Interviewer: Which surface does this minibinder cover? The target is a bacterial SnoaL-like domain-containing protein.

Target sequence: MLTRVAAGALQDPAMSASQPNQDESAIRGLVEVLVRAIRTKDADLAMSVFAPEVESFDLGPGLRHGGGKPFHDRWCKLFEAYRGEIDYDVHDWVVWVGSDIAFSHSLNRTGGTSPAGEMMQRWVRWTACYRRVDGRWRIVHEHVSVPADLKSGRAMLDQQPPQGTRAA

Starting binder, 85 residues: MDEKKRLADEAMVLAFEIKREARKDPSQEEDVEALQRAGRDSIDLLYGDPDAPEYLDALEAALDDVTIDSPKARRLRELLRRLRA

Designer: A largely helical patch and the strands beside it, with target Val33 and Leu45 amid charged side chains. The binder's first helix meets target Arg36, Asp42, Asp44 and Leu45, while its second reaches Glu32, Val33, Arg136 and Arg138. All structures and outcomes here are computed, with no experimental confirmation.

Interviewer: What comes of changing the binder by I43G, D44K and Y47F?

Designer: This step is predicted to be damaging, so the starting design stays. Binder Ile43 originally touches target Val33, binder Asp44 pairs with target Arg136 and Arg138, and binder Tyr47 hydrogen-bonds to target Glu32. The variant has no reliable placement; lost packing, charge repulsion and the missing hydroxyl could all contribute.

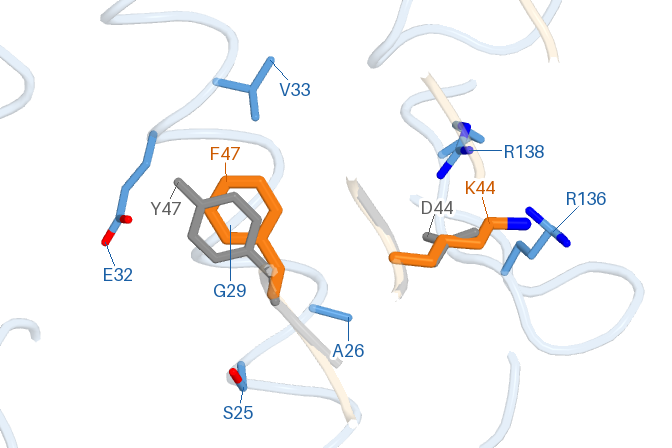
Y47F and D44K on the earlier pose, with old side chains gray, new ones orange, and target residues including Glu32, Arg136 and Arg138 blue. Dashes in these pictures mark polar contacts in a single prediction; the text goes by what most predictions agree on, which may be fewer bonds.

Interviewer: And G48V, in the second helix?

Designer: It is predicted to be damaging and is dropped. Binder Gly48 has no consistent target contact, and with valine the docking becomes uncertain. The contacts don't explain why.

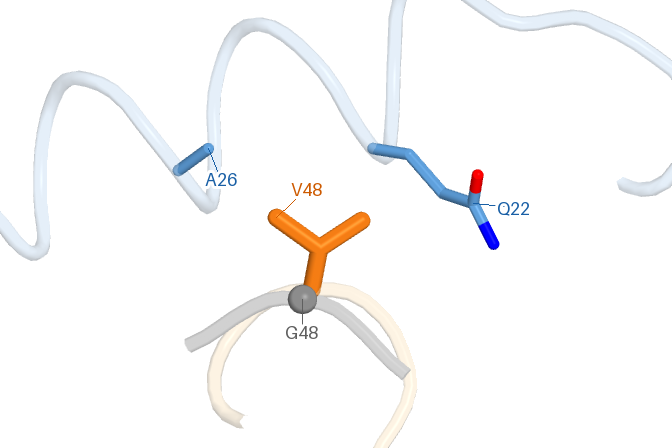
G48V on the earlier pose, beside target Gln22 and Ala26.

Interviewer: What about D41E, L46R and Y47N in that helix?

Designer: Together they are predicted to be advantageous, giving a new running best. Binder Leu46 has no regular partner, whereas Arg46 forms a salt bridge with target Glu32 and rests on Val33, despite the like-charged target Arg36 nearby. The smaller binder Asn47 gives up tyrosine's bond to target Glu32 and fits against Ala26 and Gly29. Binder Glu41 keeps the bridge to target Arg136. Arginine may suit Glu32 better than tyrosine does, but no change is isolated.

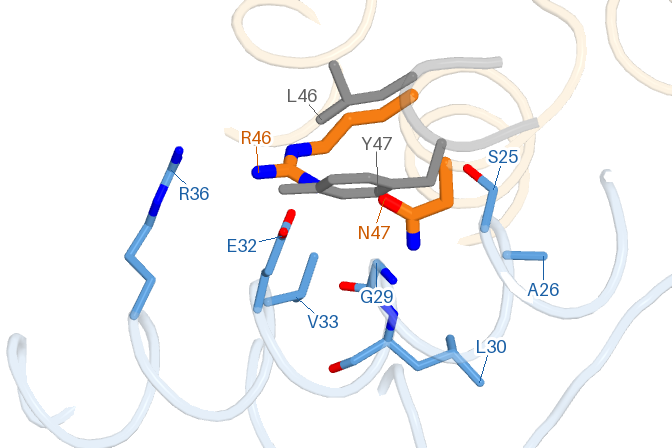
Y47N and L46R with target Ala26, Gly29, Glu32, Val33 and Arg36.

Interviewer: From there, I43G, D44K and N47F?

Designer: The prediction is strongly damaging, and the running best stands. Binder Ile43 now lies against target Ser48, and binder Asn47 against target Ala26 and Gly29. Altering both while pointing a lysine at the target's arginines plausibly explains why no convincing pose remains.

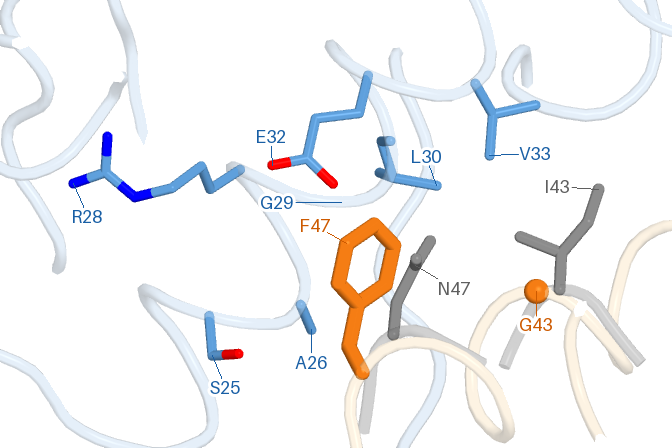
N47F and I43G on the earlier pose, near target Ala26, Gly29 and Val33.

Interviewer: How do R40E, R46V and E54D fare?

Designer: They are predicted to be very damaging and are discarded. Binder Arg40 hydrogen-bonds to the backbone of target Met47 and Phe50, and glutamate cannot donate such bonds. Nor can valine replace the bridge from binder Arg46 to target Glu32. Binder Glu54, in the third helix, only grazes target Arg136, so the lost arginines seem likelier causes of the unsettled docking.

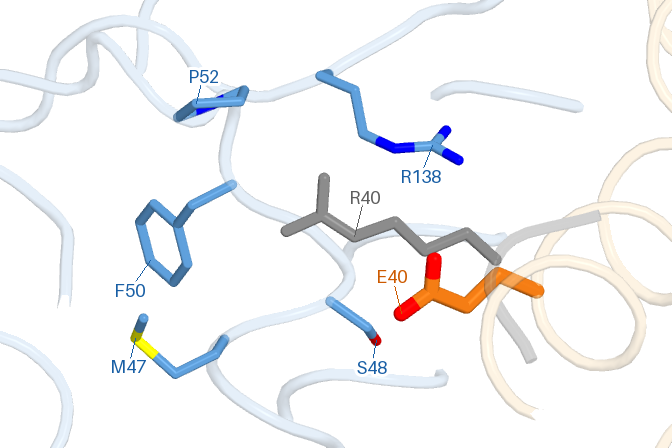
R40E on the earlier pose, with target Met47, Ser48, Phe50 and Arg138.

Interviewer: And F16P, R20F and E41K?

Designer: That set is predicted to be severely damaging and is left behind. In the running best, binder Phe16 covers target Asp44, Leu45 and Ser48, while binder Arg20 and Glu41 pair with target Asp42 and Arg136 respectively. The variant cannot be placed reliably, perhaps because proline disturbs the first helix and both charge pairs go.

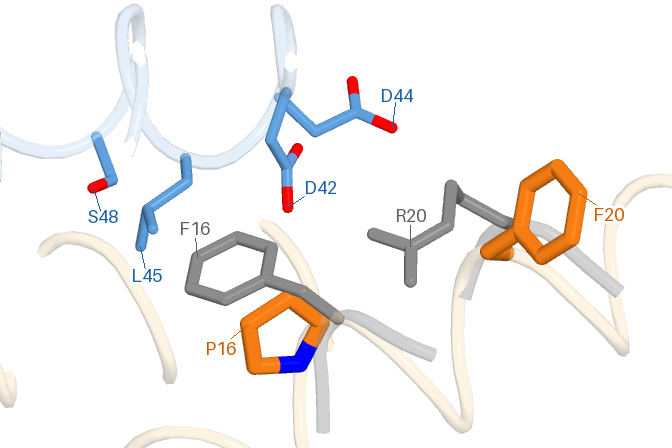
F16P and R20F on the earlier pose, facing target Asp42, Asp44, Leu45 and Ser48.

Interviewer: What does Q28L do?

Designer: It is predicted to be highly advantageous and joins the running best. This binder loop position makes no lasting target contact as either glutamine or leucine, so contacts offer no explanation. An effect on the binder's own fold is one possibility.

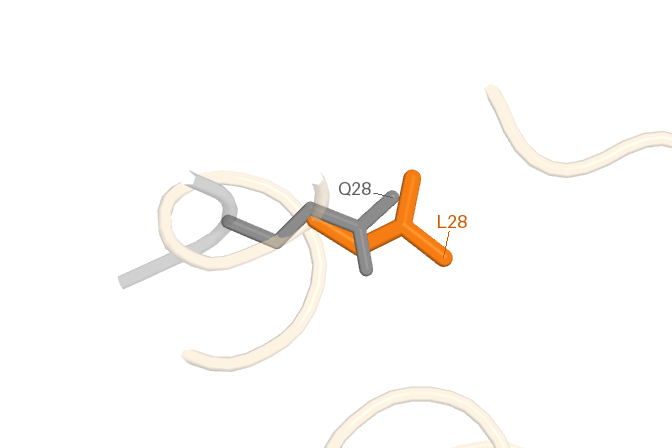
Q28L, with no target residue near enough to draw.

Interviewer: What about E17Q, K19A, G48V and L80F?

Designer: The combination is predicted to be advantageous, and all four carry forward. Binder Val48 now nestles against target Gln22 and Ala26, offering surface that glycine lacks. Binder Ala19 loses lysine's contact with target Asp44, the binder's own Asp44 loses its bridge to target Arg136, and binder positions 17 and 80 stay off the interface. G48V alone is unfavorable in the starting design, so either its effect depends on context or its companions outweigh it.

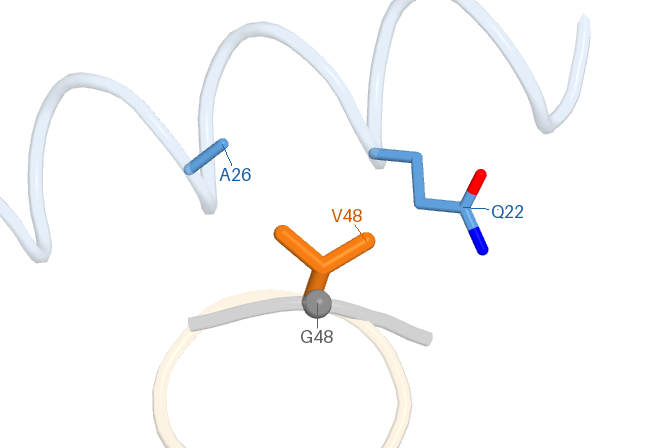
G48V beside target Gln22 and Ala26.

Interviewer: Suppose E41D, R46L and N47Y restore those starting residues?

Designer: The reversal is predicted to be strongly damaging and is not kept. Binder Tyr47 regains its hydrogen bond to target Glu32, and binder Asp41 still pairs with target Arg136. But binder Leu46 loses arginine's hold on target Glu32 and Val33, and the backbone bond from binder Asn47 to target Ser25 disappears. Tyrosine apparently cannot compensate.

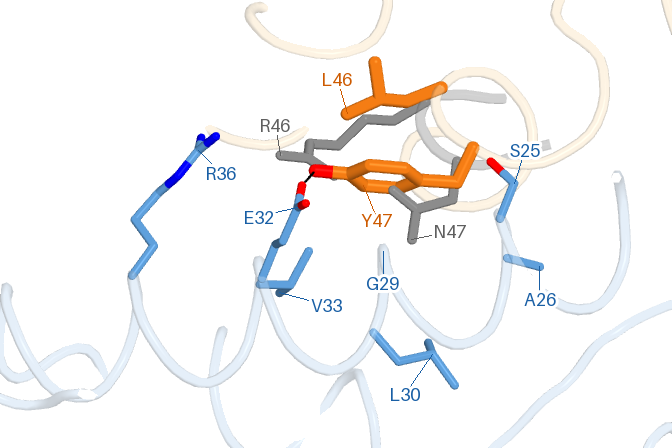
N47Y and R46L with target Ser25, Gly29, Glu32 and Val33.

Interviewer: And R20N, I43M and N47T?

Designer: These are predicted to be damaging, leaving the running best as it is. Binder Met43 reaches target Leu30, Val33 and Val49 as well as Ser48. However, binder Asn20 loses the bridge to target Asp42, and binder Thr47 lacks the bond to target Ser25. Broader packing seems not to repay these polar losses.

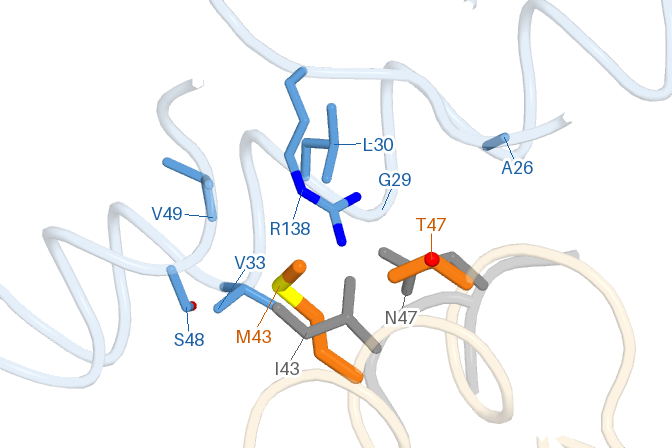
I43M and N47T among target Gly29, Leu30, Val33, Ser48 and Val49.

Interviewer: How about F16L alone?

Designer: It is predicted to be very damaging, so phenylalanine stays. Its ring lies across target Asp44, Leu45 and Ser48, whereas leucine keeps no stable contact. Hydrophobicity alone appears insufficient here; the broad, flat ring probably matters.

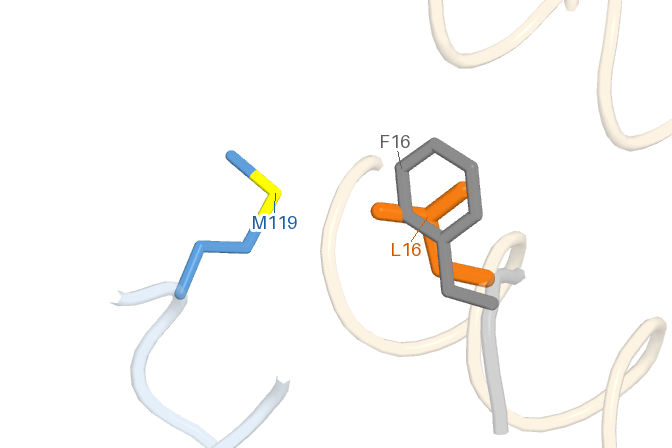
F16L with the old binder laid onto the new pose, near target Met119.

Interviewer: What follows from V13D, R40T, D44Q and A58E?

Designer: A heavily damaging result is predicted, and none is retained. Binder Asp13 gains a salt bridge to target Arg36, while binder position 58 still only brushes target Arg136. But binder Thr40 and Gln44 lose their predecessors' contacts with target Ser48, Arg136 and Arg138, which likely outweighs the new pair.

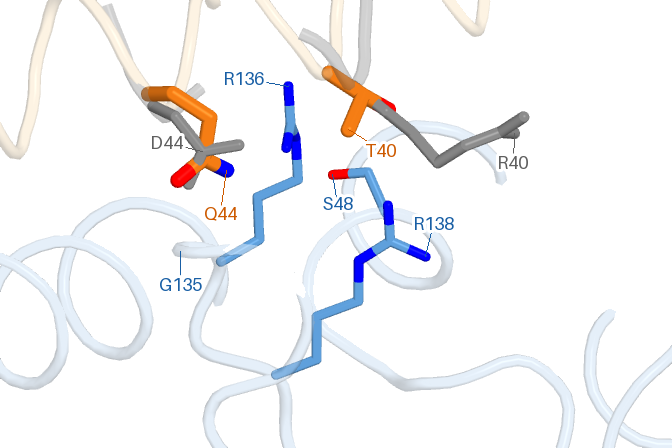
D44Q and R40T with target Ser48, Gly135, Arg136 and Arg138.

Interviewer: And K5M, M12Q, I43N and R46I?

Designer: This step is predicted to be severely damaging and is set aside. Binder Lys5 has no regular partner, but binder Met12 sits on target Val33 and Leu45, and binder Ile43 on target Ser48. Making those two polar while removing the bridge to target Glu32 may be why no dependable pose emerges.

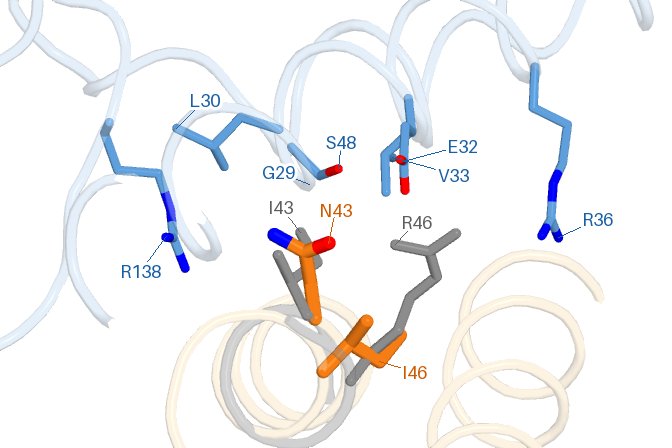
R46I and I43N on the earlier pose, near target Glu32, Val33 and Ser48.

Interviewer: What of M12R, F16Q, R40M and E41I?

Designer: They are predicted to be highly damaging, so the running best holds. Binder positions 12 and 16 turn polar where they cover target Leu45, while 40 and 41 lose their charges, including the partner for target Arg136. The docking is uncertain, and blame cannot be apportioned.

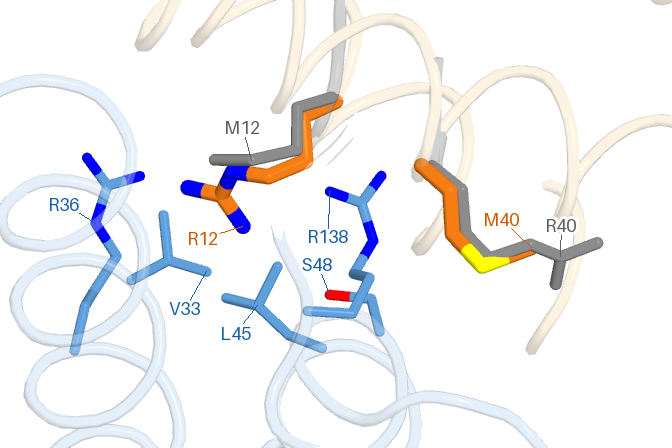
R40M and M12R on the earlier pose, with target Val33, Leu45, Ser48 and Arg138.

Interviewer: And D49N?

Designer: That change is predicted to be strongly damaging and is dropped. Binder Asp49, in a loop, only skims target Gln22, yet the asparagine variant has no trustworthy placement. The charge may matter, but so faint a contact doesn't explain it.

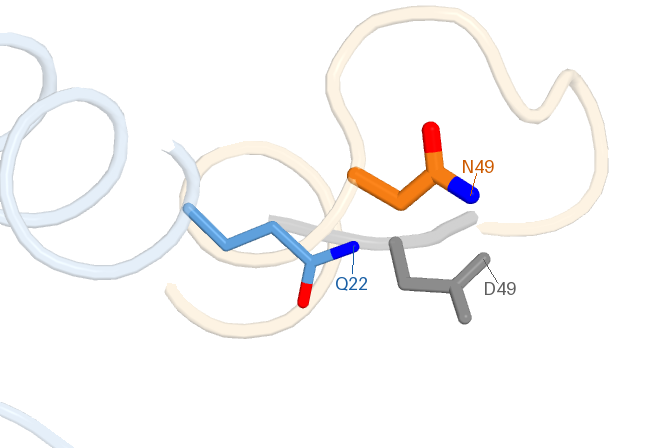
D49N beside target Gln22.

Interviewer: How do M12F, I43G and D44K turn out?

Designer: They are predicted to be very damaging and are not adopted. A rigid ring replaces binder Met12 against target Val33 and Leu45, glycine removes the side chain touching target Ser48, and lysine reverses the charge facing target Arg138. No clear pose results. Every variant containing I43G and D44K fares poorly, though neither appears alone.

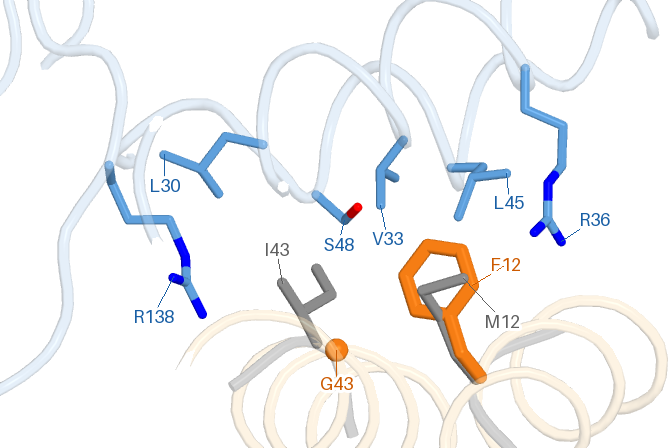
M12F and I43G on the earlier pose, near target Val33, Leu45 and Ser48.

Interviewer: Which design is best overall?

Designer: The one carrying E17Q, K19A, Q28L, D41E, L46R, Y47N, G48V and L80F. Together these are predicted to be highly advantageous over the start, with a confidently modelled interface.

Its sequence: MDEKKRLADEAMVLAFQIAREARKDPSLEEDVEALQRAGRESIDLRNVDPDAPEYLDALEAALDDVTIDSPKARRLRELFRRLRA

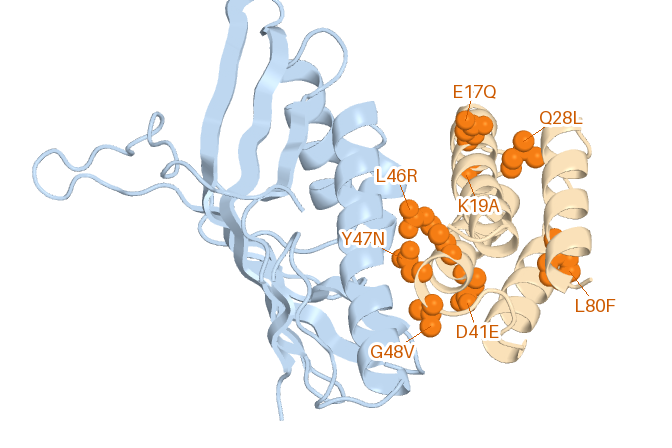
The whole final complex, with the target pale blue, the binder pale orange and side chains that differ from the start as orange spheres.

Interviewer: What does this target want from a binder?

Designer: On the binder's first helix, the predictions favor aromatic Phe16 and nonpolar Met12 over target Leu45. Around them, binder Asp9, Arg20 and Arg23 complement target Arg36, Asp42 and Asp44.

On the second, they favor acidic Glu41 and Asp44 facing target Arg136 and Arg138, binder Arg40 and nonpolar Ile43 against target Ser48, and binder Arg46 reaching target Glu32. Compact binder Asn47 and Val48 fit the target helix from Gln22 to Gly29, and binder Tyr55, on the third helix, bonds to the backbone of target Gly135. Most of these preferences rest on grouped changes or modelled contacts alone.

Single changes support binder Phe16, Leu28 and Asp49, so loops count even with little target contact. The predictions disfavor shrinking Phe16, and combinations that put positive charge at binder 41 or 44, remove the interface arginines, or make the packing residues polar.